# Side-chain changes in a minibinder against restriction endonuclease subunit S

The target is a bacterial restriction endonuclease subunit S.

Target sequence: MKLGDICTITSSKRIFASDYVDVGIPFYRSKEIIEKNRGEEVSSPLYISEEKFDVIKSKFGVPSKDDILLTSVGTIGIPYQVQSSDNFYFKDGNLTWLKDFTKSINPRFIYYFISNSFFRTYLNSICIGSSQAALKIFKTE

Starting binder: QTFEEVFEKFNDEEIKEKMEEARKIFGEDNMEVFFELFDAFYRERGPEAAYKFLEEFLERALREAKQ

Predicted complex (target, then binder):
Amino acid sequence: MKLGDICTITSSKRIFASDYVDVGIPFYRSKEIIEKNRGEEVSSPLYISEEKFDVIKSKFGVPSKDDILLTSVGTIGIPYQVQSSDNFYFKDGNLTWLKDFTKSINPRFIYYFISNSFFRTYLNSICIGSSQAALKIFKTE
Amino acid sequence: QTFEEVFEKFNDEEIKEKMEEARKIFGEDNMEVFFELFDAFYRERGPEAAYKFLEEFLERALREAKQ
Repeated sequence: MKLGDICTITSSKRIFASDYVDVGIPFYRSKEIIEKNRGEEVSSPLYISEEKFDVIKSKFGVPSKDDILLTSVGTIGIPYQVQSSDNFYFKDGNLTWLKDFTKSINPRFIYYFISNSFFRTYLNSICIGSSQAALKIFKTE
Repeated sequence: QTFEEVFEKFNDEEIKEKMEEARKIFGEDNMEVFFELFDAFYRERGPEAAYKFLEEFLERALREAKQ
């Protein structure tokens, strides 16, 4: 069994700087995911319009409850489990998106597997600044 | 499997007890997924890293389950 057998491993669709707005739906980068993992308030987030968000949501989907986002460039291996109160999109290339967990699997169980410091040490040992490194780990046998 | 190899090598009765507790709380489906992912981790990192991983995993997962 591979991790990809129990969930979908993917990324967001690209959002360009011309799409940012002053007020709208939060648009998170790795920085914001790390802040949320630490239980901190998100500082100075970016935003996209509700219209842009709704188009993305209808065409591709957006993060929803129990999805896991994992940092995969720069600071690697920091997970965040999406809460029911969350409403956001996120930057491509820097975060790996785990979604569509099978019904028999408790997402908190997977979260504790990924958030383990010895697993993170492993991820860092095989990842040299590559956004694909975390995907390779979850897609290999 | 590789969990049994780790248990035999390090002979940690507390780990054994925690694993049985986790099985009761989380059920067989979650434990099956865990063992398959753990096997992969064991093969990549070896038994000492797998033992330390297991110790941290069980401590955190069981602590949350008892909230």

Each effect we discuss rests on a model's assessment of a predicted interface, so structures and outcomes alike are computed, not measured.

## Candidate 1: Lys52→Glu

We begin in the binder's fourth helix, where Lys52→Glu comes out behind the starting sequence in the prediction. Both side chains lie against the target's Phe118, so the contacts don't explain the difference. The reversed charge may be unwelcome here.

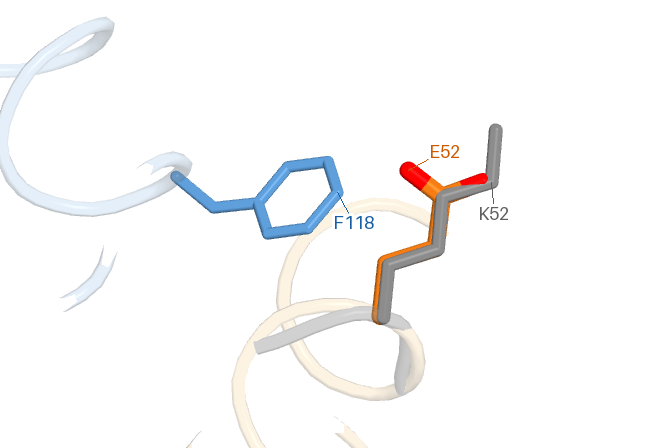
Lys52→Glu beside the target's Phe118, with the old side chain gray, the new one orange and target residues blue. Dashes in these pictures mark polar contacts in a single prediction; the discussion ignores those that don't recur across predictions.

## Candidate 2: Phe41→Thr

With Phe41→Thr, in the third helix, predicted affinity falls sharply. The phenylalanine rests on the target's Phe118 and Phe119, while the threonine version cannot be placed reliably on the target. A small, polar side chain probably leaves too much of this aromatic patch uncovered.

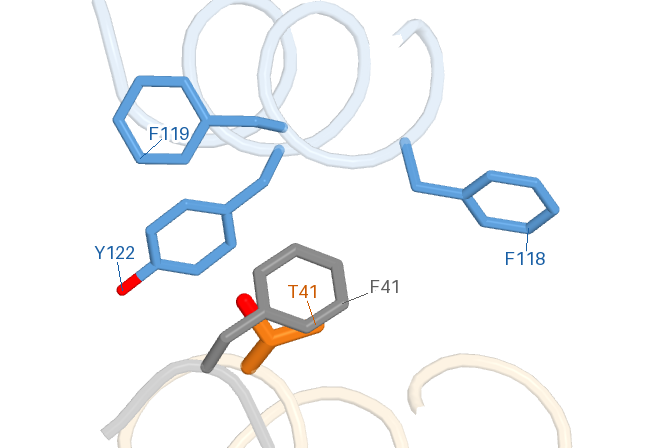
Phe41→Thr with the target's Phe118, Phe119 and Tyr122.

## Candidate 3: Ala40→Asp

Next door, Ala40→Asp scores above the start and becomes the parent sequence. Alanine has no consistent partner, and aspartate only grazes the target's Met1. The binder's Glu44 even loses its hydrogen bond to the target's Tyr122, so these contacts leave the gain unexplained.

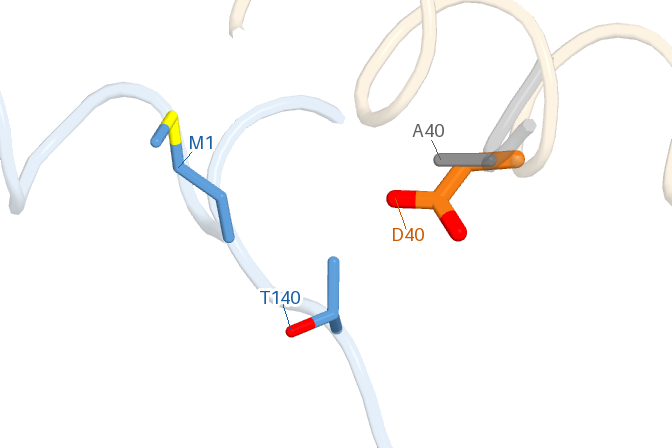
Ala40→Asp near the target's Met1 and Thr140.

## Candidate 4: Val33→Arg

Val33→Arg gives a much poorer predicted binder than the parent sequence. From the third helix, valine nestles among the target's Met1, Ile6 and Ile105. Arginine keeps only Met1, and the binder's Asp29, Asn30 and Glu36 each lose a contact. A long, charged side chain seems badly suited to this greasy spot.

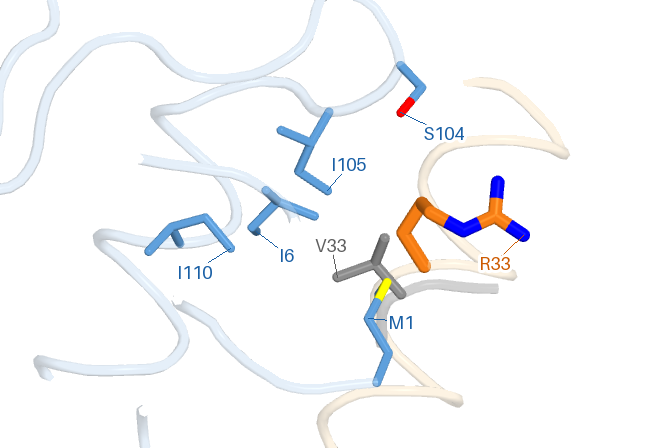
Val33→Arg among the target's Met1, Ile6, Ser104, Ile105 and Ile110.

## Candidate 5: Phe53→Met

Back in the fourth helix, Phe53→Met scores below the parent sequence. Methionine keeps phenylalanine's contacts with the target's Phe113, Asn116 and Phe119, including a backbone hydrogen bond to Asn116, and adds Phe118. Notice that touching more residues need not help: a flat, rigid ring may fit these aromatic neighbors better than a flexible chain.

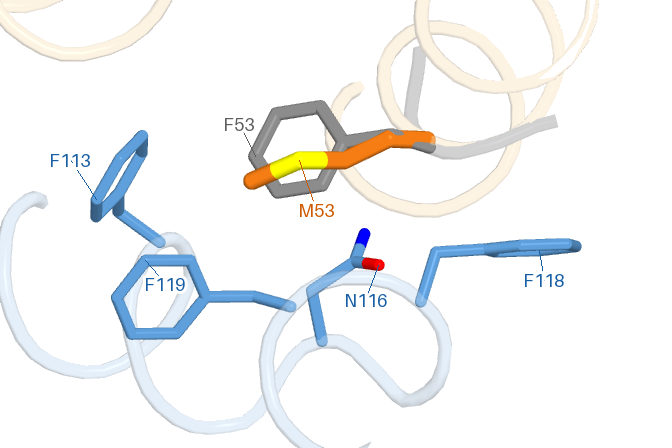
Phe53→Met with the target's Phe113, Asn116, Phe118 and Phe119.

## Candidate 6: Asn30→Ser

Predicted affinity falls with Asn30→Ser, early in the third helix. Asparagine hydrogen-bonds to the target's backbone at Ser104 and Asn106 and touches Ile105 and Phe109. Serine retains only the Asn106 bond and the Phe109 contact, perhaps because it is too short to bridge this loop. We keep asparagine.

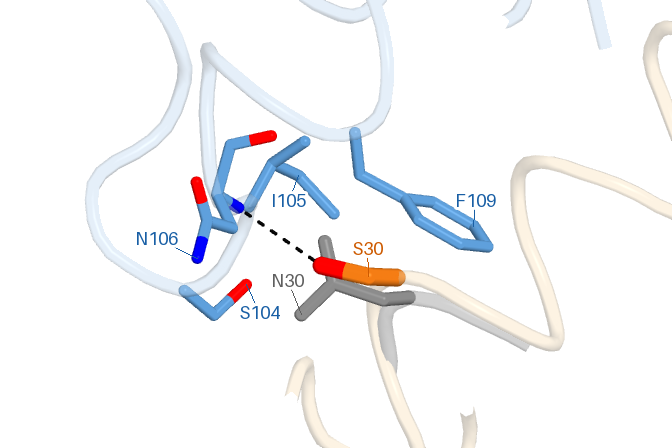
Asn30→Ser beside the target's Ser104, Ile105, Asn106 and Phe109.

## Candidate 7: Phe26→Tyr

In the second helix, Phe26→Tyr comes out ahead in the prediction, and we carry it forward. The ring still leans on the target's Phe109 and now reaches Asn106, while the binder's Asp29 gains a hydrogen bond to the target's Ser104. Tyrosine plausibly suits a border between aromatic and polar surface, though no hydrogen bond from its hydroxyl to the target appears.

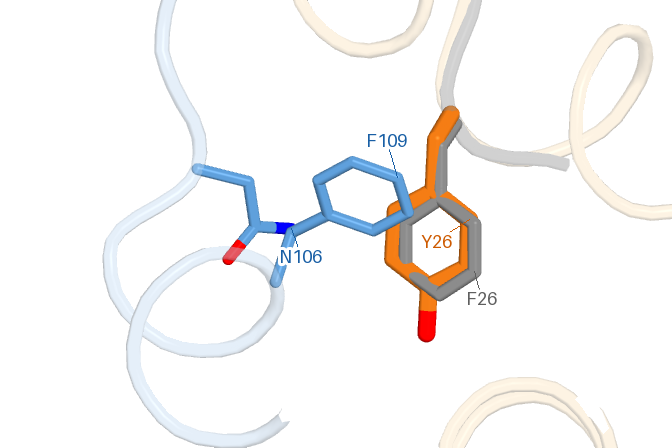
Phe26→Tyr next to the target's Asn106 and Phe109.

## Candidate 8: Lys52→Gly

Lys52→Gly scores about level with the parent sequence, so lysine stays. Glycine all but gives up the target's Phe118, which the binder's Phe53 now touches. The lysine contact therefore looks dispensable, suggesting that the earlier glutamate brought a penalty of its own.

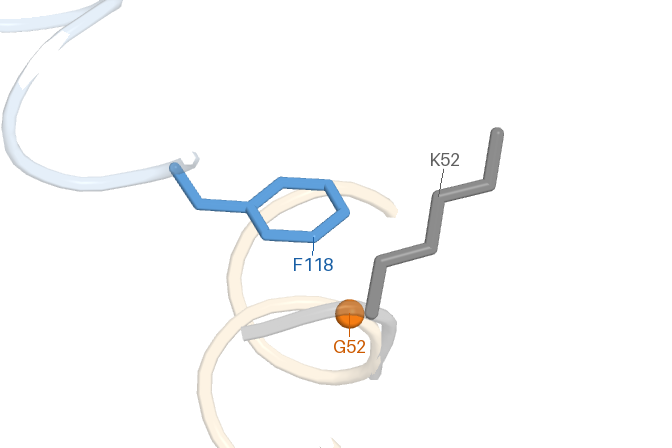
Lys52→Gly beside the target's Phe118.

## Candidate 9: Glu56→Gly

One helical turn along, Glu56→Gly comes out far behind in the prediction. Glutamate lies against the target's Asn116 and Ser117 and hydrogen-bonds to both the backbone and side chain of Ser117. Glycine merely brushes Asn116, and the binder's Glu64 loses its salt bridge to the target's Arg108. We likely lose a polar anchor, and glycine may also loosen the helix.

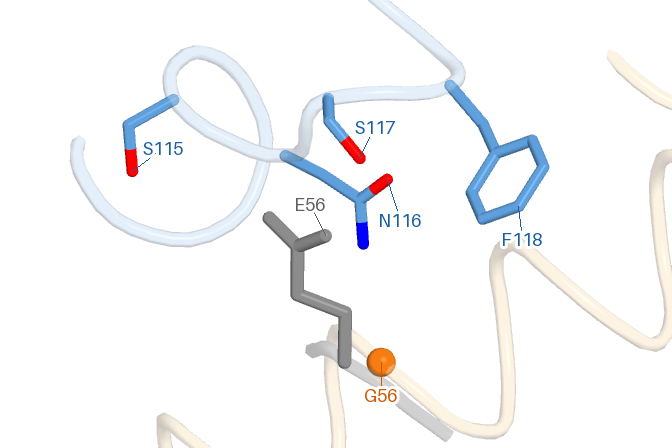
Glu56→Gly with the target's Ser115, Asn116, Ser117 and Phe118.

## Candidate 10: Arg60→Leu

Further along the fourth helix, Arg60→Leu makes a poorer predicted binder. Arginine does two jobs, lying on the target's Tyr112 and hydrogen-bonding to the backbone and side chain of Ser115. Leucine can do only the first, so the missing bonds probably account for the drop.

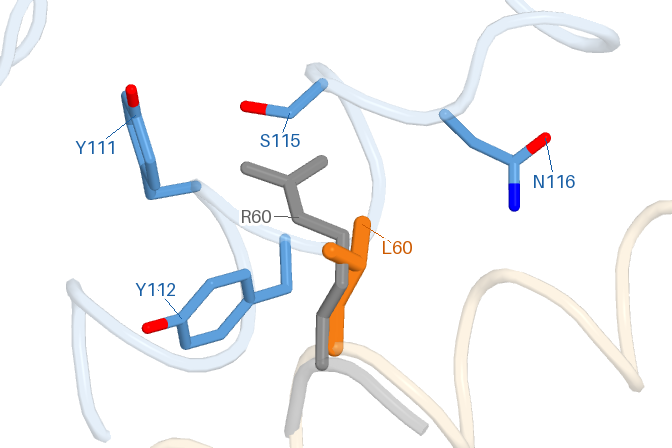
Arg60→Leu with the target's Tyr111, Tyr112, Ser115 and Asn116.

## Candidate 11: Phe57→Tyr

Phe57→Tyr, on the same helix, scores below the parent sequence. Either ring sits among the target's Phe109, Tyr112 and Phe113, and tyrosine adds a hydrogen bond to the Phe109 backbone. Meanwhile, the binder's Asp29 and Asn30 lose their bonds to the target's Ser104. The new bond may not repay the cost of fitting a hydroxyl into this aromatic cluster.

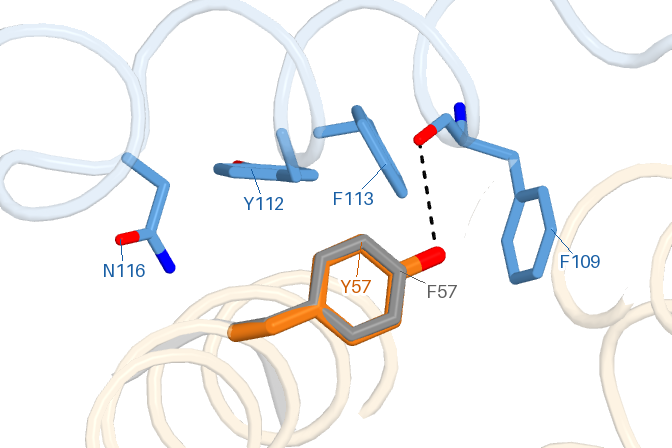
Phe57→Tyr among the target's Phe109, Tyr112, Phe113 and Asn116.

## Candidate 12: Asp40→Tyr

Predicted affinity falls steeply with Asp40→Tyr. In the current parent sequence, aspartate touches and hydrogen-bonds to the target's Thr140. Tyrosine trades this for contacts with the target's Tyr122, Ile137 and Phe138. Given that aspartate also beat alanine, this position may prefer a compact, acidic group to extra hydrophobic bulk.

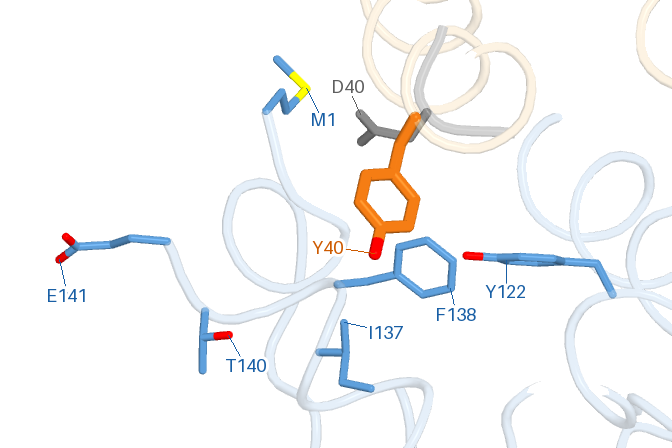
Asp40→Tyr with the target's Met1, Tyr122, Ile137, Phe138, Thr140 and Glu141.

## Candidate 13: Phe53→Val

Phe53→Val scores far below the parent sequence, and the model finds no dependable binding arrangement. Short, branched valine presumably cannot span the target's Phe113, Asn116 and Phe119 as the ring does. Together with the milder loss for methionine, this suggests that both size and shape count here.

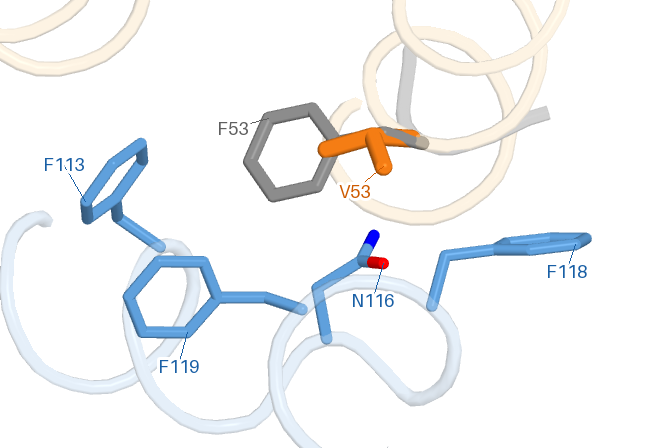
Phe53→Val with the target's Phe113, Asn116, Phe118 and Phe119.

## Candidate 14: Phe38→Met

Predicted affinity rises with Phe38→Met, in the third helix, giving us a new parent sequence. Phenylalanine hardly reaches the target's Phe113, whereas methionine settles against it. The binder's Met31 also gains the target's Phe109, and its Leu37 gains Met1 and Leu3, although its Phe41 lets go of Phe119. A flexible chain may let the helix seat more closely.

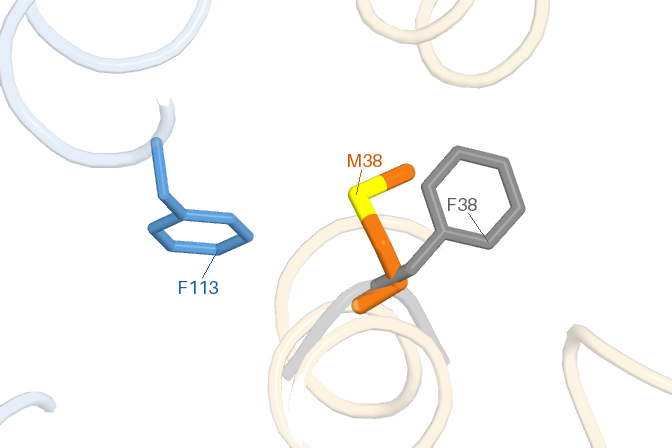
Phe38→Met beside the target's Phe113.

## Candidate 15: Glu64→Asp

Late in the fourth helix, Glu64→Asp leaves predicted affinity essentially unchanged, and we retain glutamate. Both acids form a salt bridge with the target's Arg108, and both touch and hydrogen-bond to its Tyr112. Apparently the carboxylate can reach these partners from either length of side chain.

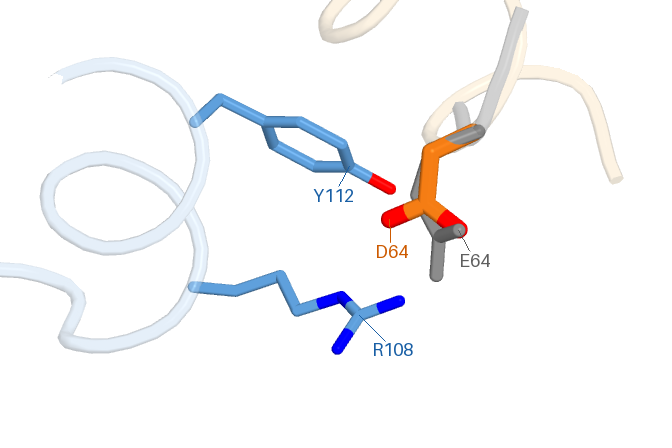
Glu64→Asp with the target's Arg108 and Tyr112.

## Candidate 16: Phe41→Ile

Phe41→Ile comes out behind in the prediction, so phenylalanine stays. The ring now rests on the target's Phe118 and Tyr122, while isoleucine keeps Tyr122 but swaps Phe118 for Phe113. The loss is milder than with threonine, which suggests that hydrophobic bulk helps and an aromatic ring serves better still.

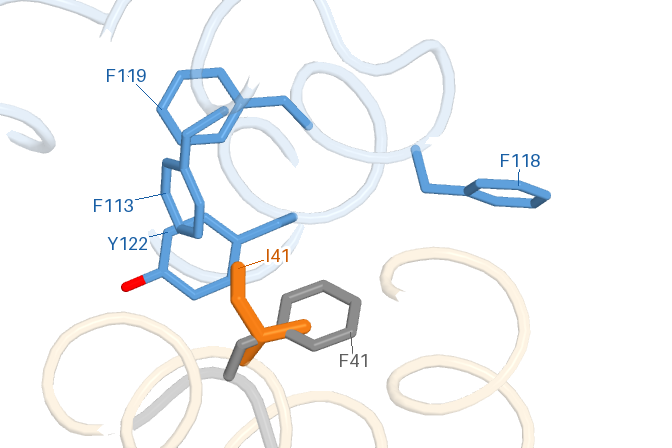
Phe41→Ile among the target's Phe113, Phe118, Phe119 and Tyr122.

## What this target wants from a binder

Our best design is candidate 14, carrying Phe26→Tyr + Phe38→Met + Ala40→Asp. It is a far better predicted binder than the start, with a confidently modelled interface.

Final binder: QTFEEVFEKFNDEEIKEKMEEARKIYGEDNMEVFFELMDDFYRERGPEAAYKFLEEFLERALREAKQ

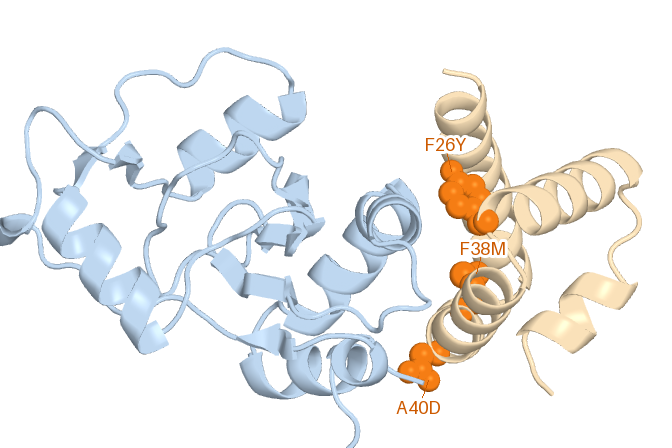
The final complex, with the target pale blue, the binder pale orange and side chains that differ from the start as orange spheres.

The predictions favor a hydrophobic center laid over the target's aromatic residues Phe109, Tyr112, Phe113, Phe118, Phe119 and Tyr122. On the binder, that means phenylalanine at 41, 53 and 57, methionine at 38, and a compact nonpolar residue such as valine at 33. The binder's Phe34 and Leu37 also sit in this center, though neither is varied here.

Around it, they favor polar groups with the reach to meet their partners. The binder's Asn30 holds the target's backbone at Ser104 and Asn106, its Glu56 engages Ser117, and its Arg60 engages Ser115. Tyrosine suits binder position 26, and either acid serves at 64. Aspartate is preferred at 40, where the final model shows a salt bridge to the target's Lys2, although its partner varies between models.

The predictions disfavor smaller replacements for the binder's Phe41 and Phe53, removing or shortening its hydrogen-bonding side chains at 30, 56 and 60, arginine at 33, tyrosine at 40 or 57, and glutamate at 52. Throughout, a new contact needs to be weighed against what it displaces.